# Side-chain swaps in an antibody Fv against a RovC-like protein

The target was the T6SS transcription factor RovC-like DNA-binding domain-containing protein from Sphingomonadaceae, or possibly one domain of it.

Target sequence: MAVAAISADPADPDSLNLDRIAPWLAVAIGREGREHAVLSDGWHHIRIDIEEGRLTGQQAVLLHFRLQGILSSQRRLLPLRRFLDLCRRRQFSRSLFPPDPQIARLVDMLRVHDALGQGASQRDIGAALFGDARVAQDWTGSSDSLRSRVRRLVREAGCMARGGWRQLMGRRG

Starting Fv, with the heavy chain (HC) and light chain (LC) each numbered sequentially: VH: EVKLEESGGGLVQPGGSMKLSCAASGFTFSRFLMDWVRQSPEKGLEWVAEILIALNNYAIHYAESVKGRFTVSRDDSKSSVYLQMNSLRAEDTGIYYCSGNNLYYWGQGTLVTVSA VL: QVVLTQSPGIMSASPGEKVTITCSASSSVNSMYWFQQKPGTSPKLWIYSTSKLKSGVPARFRGSGSGTSYSLTISRMEAEDAATYYCQQYYGNRITFGGGTKLEIK

Structure prediction before any mutation:
């Protein structure tokens, strides 16, 4: 999210003391001297781009958040909430960071690839991914059966092993 | 207590050189950007130069009126900032202040007089 | 570069008078800072972010403005308020000051 960072009296209760965010802060300097910051605990990330002023080299700043337009402002509320919660709680609020479903799918395909390399059957793979009980109940069916889901994963993992991973890694969406 | 103390001012002839020093105490010097600001009766307060911190790769900016003639530097191990002034002109005459934390802290100033 | 023009250059006020000092910018700026300087001393930050008083500044001071027009107001002049006041701004990380307003007590 984009902000202006204006020099402030450290005694101002609305100011951000830079020591409060220092444990998570990494700053990169652009060509025009613009600061680009990432706040991270290794798992969660908040990007802050300084459009005016600077975040570094001072004790305290006032942040000016720019919200304009109905749709654009709605998309900026979640990053703003993540940041304000981090400042208040001194930890990342996990509920504000939904999982990436593409990462879960990639993990499943890696597990399928490893299992195929060890000689596992498609039913064995289904049990490993979905559990024995579900495989016993849902393995066969008319449409979208577990067998059909596992067969698709095996096909995709095979494609991935033969070089398809380059195309998958390029289609981050 | 934050303290900034400038030194090295005095009388110098046009075309001469002079080096100002500023010693800082009472704060973690390496975390704060530093500025030089000068003051004359004719122009009042005039920003001269700034030097940022290690995180900014010690980036430096100069006022157009001094660019190419003045060099700012800092030594974090000595909590000090310096201003090397070359090719001095009469219009460089004034009180030179060391300032820190984006103009939040100020020293008492040191007088530089450039006169034949 | 943004040029700041202060008005008036010099003024006097009696105790209890309302004082207004103006600062005009050559192009639009986002915020204004004000410094107070007494003879023989260095400048002190007085007002930041247009309207915020630095800690320890009396409540009789007020800063206001937007765009190209900014002001510092003292609701009731006191003898200790006699000083020179400078406006200051940032633009593209460049710092410029106004020419100053010398405020005297009658």
């Amino acid at each position: 999210m984009a902000v202006a960072a204006i020099s402030a009296d450290p005694a101002d209760p609305d100011s951000l003391n830079l020591d409060r965010i220092a444990p998570w802060l990494a700053v990169a300097i652009g060509r025009e001297g613009r600061e680009h910051a990432v706040l991270s605990d290794g798992w969660h990330h908040i990007r802050i781009d300084i459009e005016e002023g600077r975040l570094t080299g001072q004790q305290a700043v006032l942040l000016h958040f720019r919200l304009q337009g109905i749709l654009s402002s709605q998309r900026r509320l979640l990053p703003l909430r993540r940041f304000l919660d981090l400042c208040r709680r001194r930890q990342f609020s996990r509920s504000l960071f939904p999982p990436d479903p593409q990462i879960a799918r990639l993990v499943d395909m890696l597990r399928v690839h490893d299992a195929l390399g060890q000689g596992a059957s498609q039913r064995d793979i289904g049990a490993a991914l979905f559990g024995d009980a579900r495989v016993a109940q849902d393995w066969t069916g008319s449409s979208d059966s577990l067998r059909s889901r596992v067969r698709r994963l095996v096909r995709e993992a095979g494609c991935m092993a033969r070089g398809g991973w380059r195309q998958l890694m390029g289609r981050r969406g | 207590e934050v303290k900034l103390e400038e030194s090295g001012g005095g009388l110098v002839q046009p075309g001469g050189s002079m080096k100002l020093s500023c010693a800082a105490s009472g704060f973690t010097f390496s975390r704060f950007l530093m500025d030089w600001v000068r003051q004359s009766p004719e122009k009042g307060l005039e920003w001269v130069a700034e030097i940022l911190i290690a995180l900014n790769n010690y980036a430096i900016h100069y006022a157009e009126s001094v660019k190419g003639r003045f060099t700012v530097s800092r030594d974090d191990s000595k909590s000090s900032v310096y201003l090397q002034m070359n090719s001095l002109r009469a219009e460089d005459t004034g009180i030179y202040y060391c300032s820190g934390n984006n103009l939040y802290y100020w020293g008492q100033g040191t007088l530089v007089t450039v006169s034949a | 570069q943004v040029v700041l023009t202060q008005s008036p250059g010099i003024m006097s006020a009696s105790p209890g008078e309302k004082v207004t000092i103006t600062c005009s910018a050559s192009s639009s700026v986002n915020s204004m800072y004000w410094f107070q300087q007494k003879p023989g001393t260095s400048p002190k930050l007085w007002i930041y972010s247009t309207s915020k008083l630095k800690s320890g500044v009396p409540a009789r001071f007020r800063g206001s403005g937007s765009g190209t027009s900014y002001s510092l107001t003292i609701s009731r002049m006191e003898a200790e308020d006699a000083a020179t006041y400078y406006c200051q701004q940032y633009y593209g990380n460049r710092i410029t000051f106004g020419g100053g307003t010398k405020l005297e007590i009658k």

Nothing was tested at the bench, so every structure and binding effect here is a model's prediction.

Candidate 1. When LC Y48S was introduced, the predicted verdict for binding was severe impairment. This framework tyrosine had rested against target A8, D9 and D12 and hydrogen-bonded to D12. Serine keeps a hydroxyl but lacks the ring's reach and surface, which probably explains why the variant could not be placed reliably on the target.

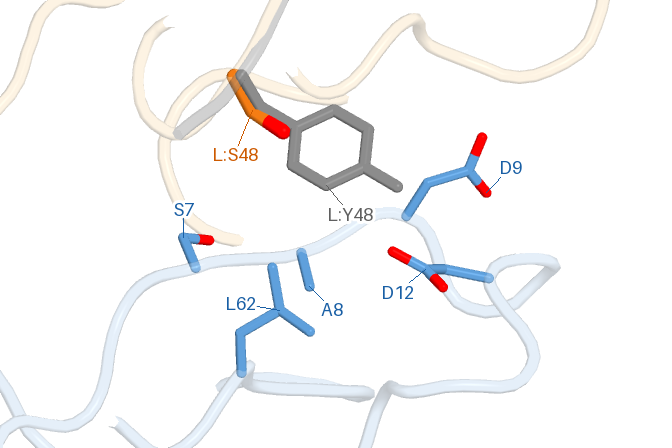
LC Y48S laid onto the earlier pose near target A8, D9 and D12, with the old side chain gray, the new one orange and target residues blue. Only one of the repeated predictions is pictured each time, with dashes for its possible hydrogen bonds; the text goes by what most predictions agree on, which may be fewer bonds.

Candidate 2. With HC F32L + HC N56F, engagement with the target was expected to be greatly impaired. HC F32 had lain against target Q58 and Q59, while HC N56 had hydrogen-bonded to target E35 and T56. The pair shrank one contact surface and replaced a polar amide with a bulky ring. No dependable pose emerged, and either swap could have been responsible.

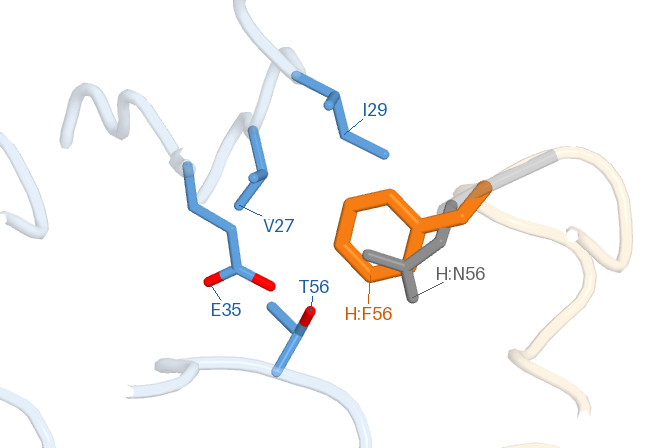
HC N56F with target V27, I29, E35 and T56.

Candidate 3. The binder was altered by HC L52E, and its modelled grip loosened drastically. The leucine had only grazed target R54, so lost contact hardly explains the uncertain pose that followed. Although glutamate might seem a natural partner for arginine, it may have put an unwelcome negative charge near target E35 and HC E50, which already paired with R54.

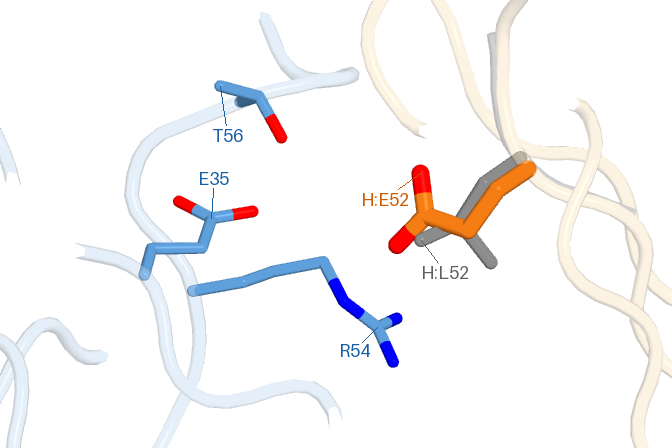
HC L52E laid onto the earlier pose, with target E35, R54 and T56.

Candidate 4. In silico, HC L52V + HC I53V + LC S55P left affinity about the same. HC V52 brushed target R54 and T56, and HC V53 kept the contact with target G57. LC P55, having neither a hydroxyl nor a backbone NH, leaned on target D9 without serine's hydrogen bonds, and HC Y104 lost touch with target P10. These losses seemed tolerable, but the starting design stayed.

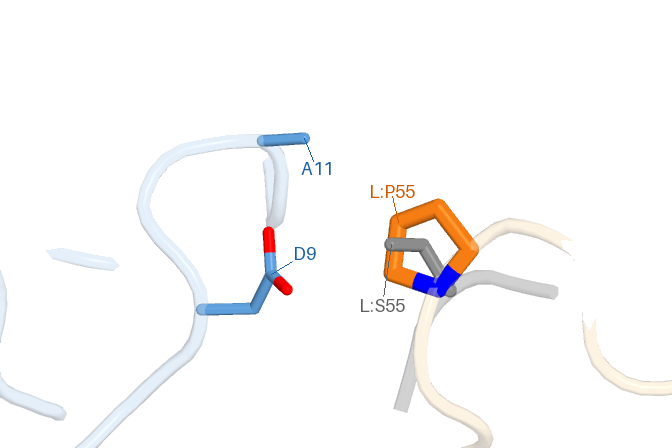
LC S55P with target D9 and A11.

Candidate 5. Introducing HC F32A + HC L55F + LC K52N brought a predicted verdict of heavy impairment. The swaps removed the ring beside target Q58 and Q59, enlarged the leucine lying on target V27 and T56, and took away the charge paired with target D12. With no trustworthy pose, their shares of the damage could not be separated.

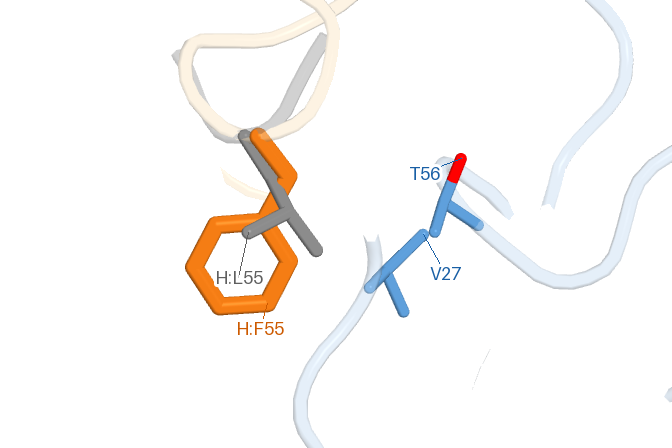
HC L55F laid onto the earlier pose, with target V27 and T56.

Candidate 6. When the binder took on LC K52N alone, its predicted engagement was severely weakened, again without a reliable pose. Lysine had formed a salt bridge with target D12 and lain against target L62. Short, neutral asparagine is poorly suited to either job, and this swap could by itself account for candidate 5.

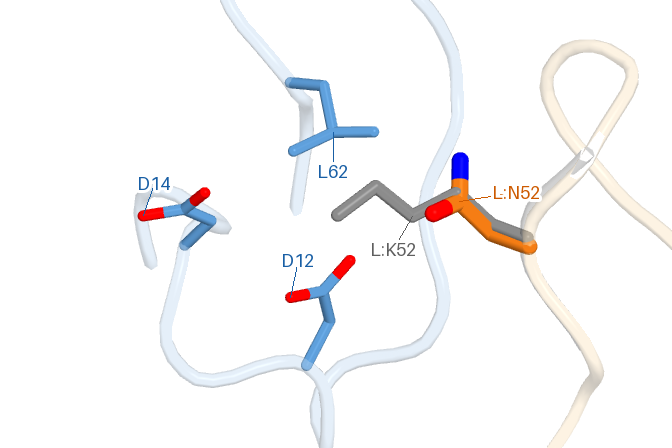
LC K52N laid onto the earlier pose, with target D12, D14 and L62.

Candidate 7. The binder received HC L55F + HC Y104N + LC Y90F, and its computed grip became far looser. HC Y104 had covered target D9 and P10, HC L55 had met target V27 and T56, and LC Y90 had made no consistent contact. Losing the ring over the target's loop was a plausible cause, but the pose was uncertain and no swap was isolated.

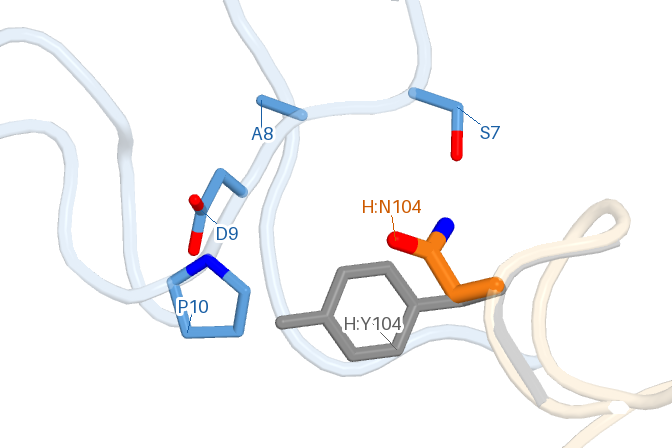
HC Y104N laid onto the earlier pose, with target S7, A8, D9 and P10.

Candidate 8. In silico, HC L52V + HC Y104W + LC S55G made little difference to affinity. HC W104 lay against target A8 and D9 and hydrogen-bonded to target S7, suggesting that another aromatic could serve here. LC G55 kept the backbone hydrogen bond to D9, and HC V52 skimmed target T56. None of the swaps was retained.

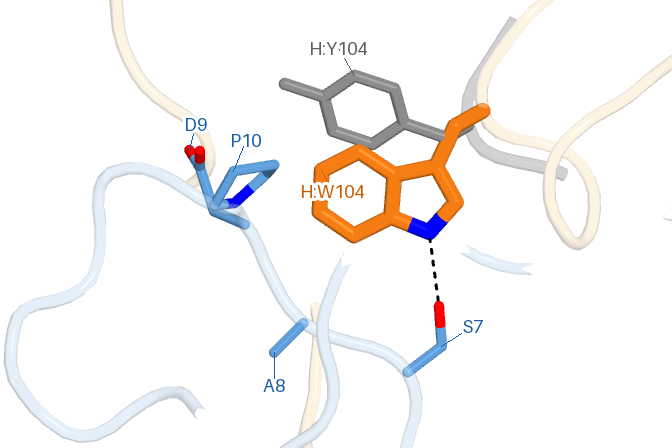
HC Y104W with target S7, A8, D9 and P10.

Candidate 9. When LC S31V was introduced, the predicted verdict was improvement. Serine in this CDR-L1 position had scarcely reached target I6, whereas valine settled against it. Matching a hydrophobic strand residue with a small branched side chain probably buried more nonpolar surface. This became the best design so far and the base for further swaps.

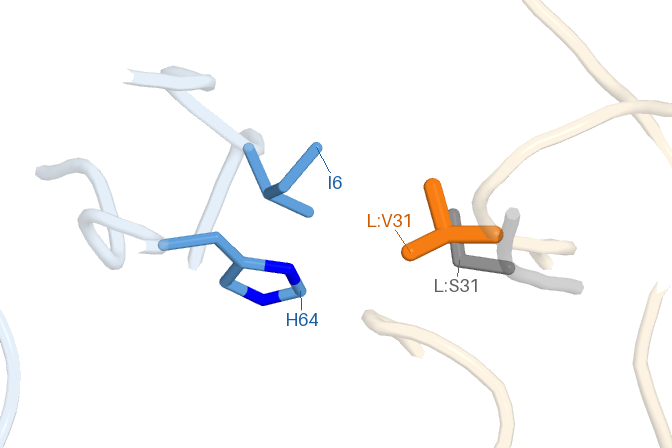
LC S31V with target I6 and H64.

Candidate 10. With HC F32S + LC K52N, modelled engagement was impaired. The contacts of HC F32 with target Q58 and Q59 vanished, as did those of LC K52 with target D12 and L62. Neither short polar replacement found a lasting partner, and the binder shifted on the target. The swaps were dropped.

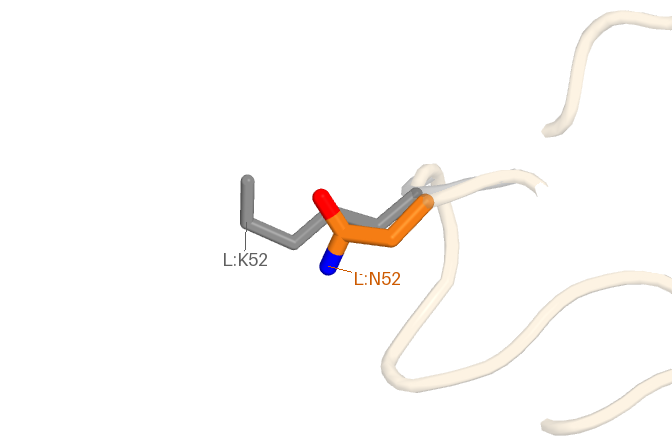
LC K52N with the old binder laid onto the new pose, and no target residue near enough to draw.

Candidate 11. The binder was altered by HC E50Q + HC I53Y + HC N56A, and its predicted grip stayed much as it was. HC Q50 gave up the salt bridge to target R54, HC A56 lost the hydrogen bonds to target E35 and T56, and HC L33 no longer rested on target G57. However, HC Y53 hydrogen-bonded to E35 and T56 itself while covering T56 and G57, which may have offset the losses. The set was not kept.

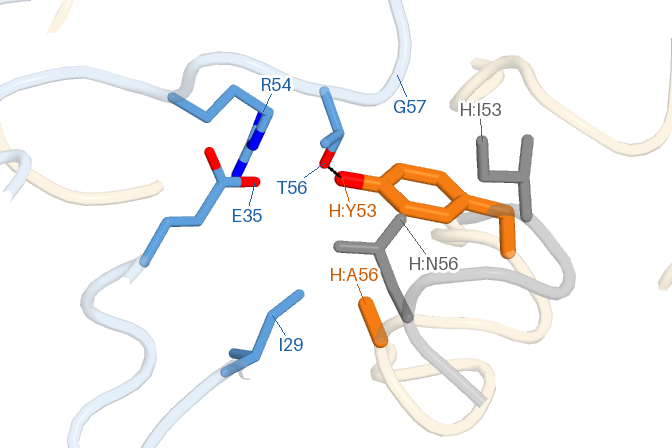
HC I53Y + HC N56A with target I29, E35, R54, T56 and G57.

Candidate 12. In silico, LC Y33W + LC S55T left affinity essentially unchanged. Tyrosine had touched target S7 and hydrogen-bonded to its backbone; tryptophan also bonded to S7 and leaned on target I6. LC T55 reproduced serine's bonds to target D9. Elsewhere, LC S49 gained a hydrogen bond to target H64 while HC N102 lost its bond to S7. This apparently even exchange was not adopted.

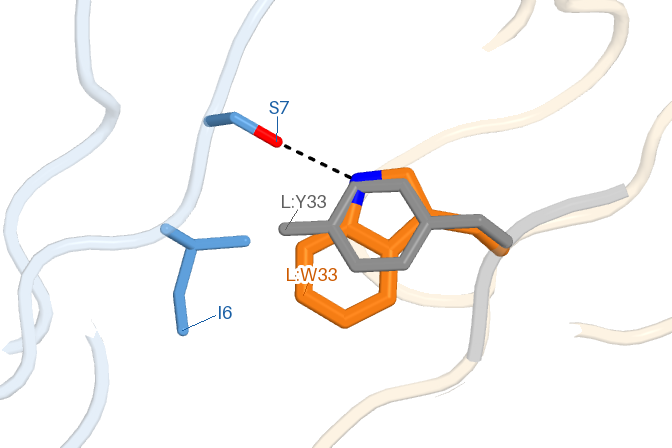
LC Y33W with target I6 and S7.

Candidate 13. Introducing HC F32Y + HC I53N + HC L55Q gave a predicted verdict of impairment. HC Y32 kept target Q58 and Q59 and also reached target G57. But HC N53 made only glancing contact with G57, and HC Q55 held target T56 while losing V27. Thinner nonpolar contact along CDR-H2 was a possible cause.

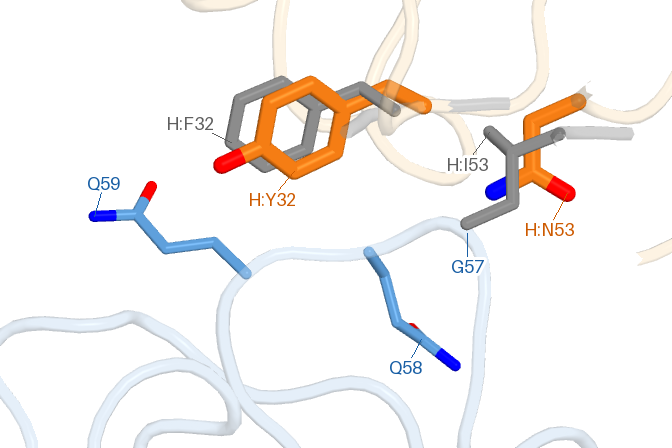
HC F32Y + HC I53N with target G57, Q58 and Q59.

Candidate 14. When the binder took on HC L55Q alone, its expected engagement was preserved. Glutamine again touched target T56 but not V27, and LC S49 gained a hydrogen bond to target H64. The setback in candidate 13 therefore probably involved HC F32Y, HC I53N or the combination. Candidate 9 remained the best design so far.

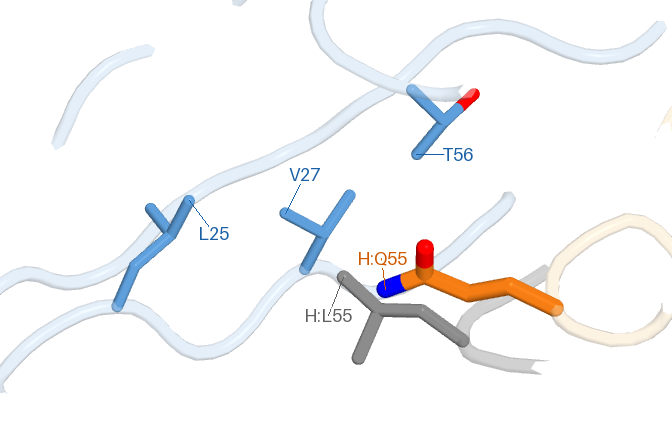
HC L55Q with target L25, V27 and T56.

Candidate 15. The binder received HC L52N + LC N93K, and its modelled grip tightened. HC L52 had lacked a steady partner, but asparagine touched and hydrogen-bonded to target T56, offering polarity without the charge of the earlier glutamate. LC N93 had only brushed target E32 and R54, whereas the longer lysine bonded to the backbone of target G53. HC N56 also settled against T56, and HC N102 bonded to R54, though HC N101 lost contact with target Q58. Either swap may have driven the gain, and both were carried forward.

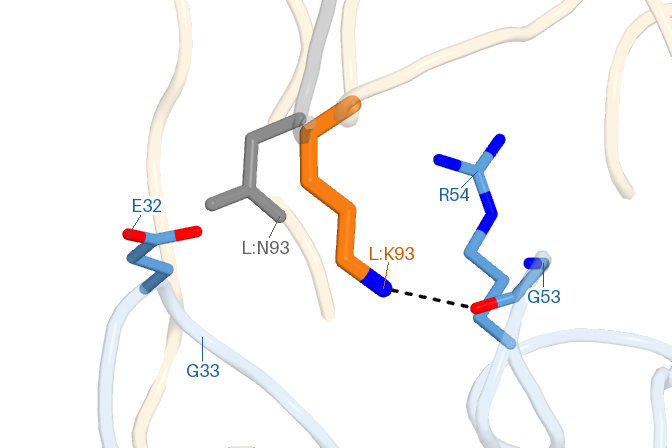
LC N93K with target E32, G33, G53 and R54.

Candidate 16. In silico, HC L55Y + LC Y91R lowered affinity. HC Y55 touched target V27 and hydrogen-bonded to its backbone, but both it and HC N56 lost their close fit against target T56. LC S49 gained a bond to target H64, while LC position 91 had no steady contact before or after. A ring at HC 55 may have disturbed the fit around T56, although an indirect effect of the arginine could not be excluded. Both were discarded.

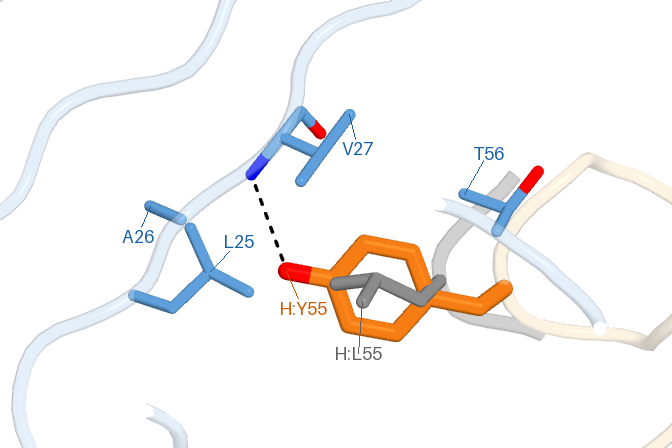
HC L55Y with target L25, A26, V27 and T56.

Candidate 17. When HC L55Q + HC N57V + HC N102S were introduced, the predicted verdict was improvement. This time HC Q55 kept both target V27 and T56. HC V57 only grazed target I29, as asparagine had, and HC S102 preserved the hydrogen bonds to target S7, R54 and Q58. LC Y90 lost a hydrogen bond to R54. These contacts did not explain the gain, and all three swaps were kept together.

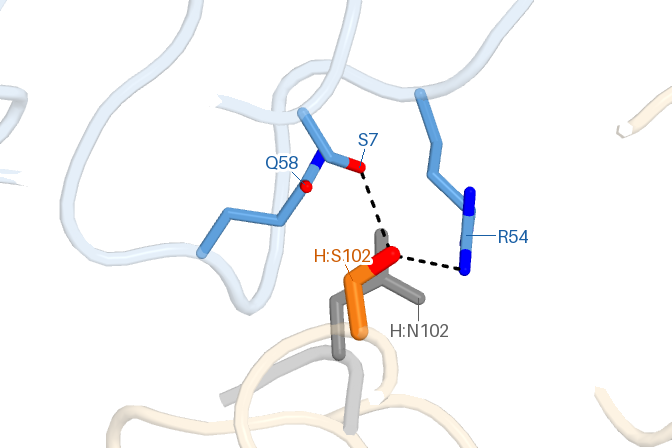
HC N102S with target S7, R54 and Q58.

Candidate 17 was the best design overall, with a confidently modelled interface and far better predicted binding than the start. It carried HC L52N + HC L55Q + HC N57V + HC N102S + LC S31V + LC N93K.

Final sequence: VH: EVKLEESGGGLVQPGGSMKLSCAASGFTFSRFLMDWVRQSPEKGLEWVAEINIAQNVYAIHYAESVKGRFTVSRDDSKSSVYLQMNSLRAEDTGIYYCSGNSLYYWGQGTLVTVSA VL: QVVLTQSPGIMSASPGEKVTITCSASSSVNVMYWFQQKPGTSPKLWIYSTSKLKSGVPARFRGSGSGTSYSLTISRMEAEDAATYYCQQYYGKRITFGGGTKLEIK

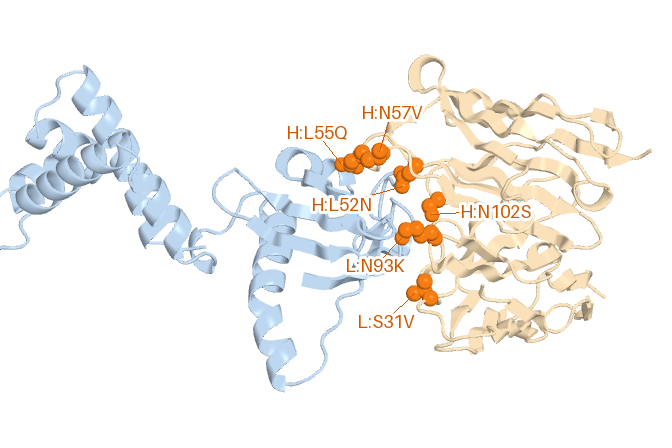
The whole final complex, with the target pale blue, the binder pale orange and the side chains that differ from the start as orange spheres.

Along target I6 to D12, the predictions favored a small hydrophobic residue at LC 31 against I6, tyrosine at LC 48, and lysine at LC 52 to pair with D12. These positions had the clearest support, from single swaps. Tyrosine or tryptophan appeared to suit LC 33 and HC 104, while LC 55 accepted varied residues.

Around target G53 to Q59, they favored neutral hydrogen-bonding groups at HC 52 and HC 102, and a partner for E35 and T56, supplied by HC N56 or alternatively HC Y53. Leucine or glutamine suited HC 55. The best design also had HC F32 against Q58 and Q59, HC L33 bonded backbone to backbone with G57, and LC K93, which ended up against target G33. Salt bridges joined HC R31 to target D19, which was never probed, and HC E50 to target R54, which seemed dispensable in one combination.

The predictions argued most directly against serine at LC 48, asparagine at LC 52 and glutamate at HC 52. Aromatics at HC 55, phenylalanine at HC 56, and loss of the ring at HC 32 or HC 104 also looked best avoided, though these appeared only alongside other swaps.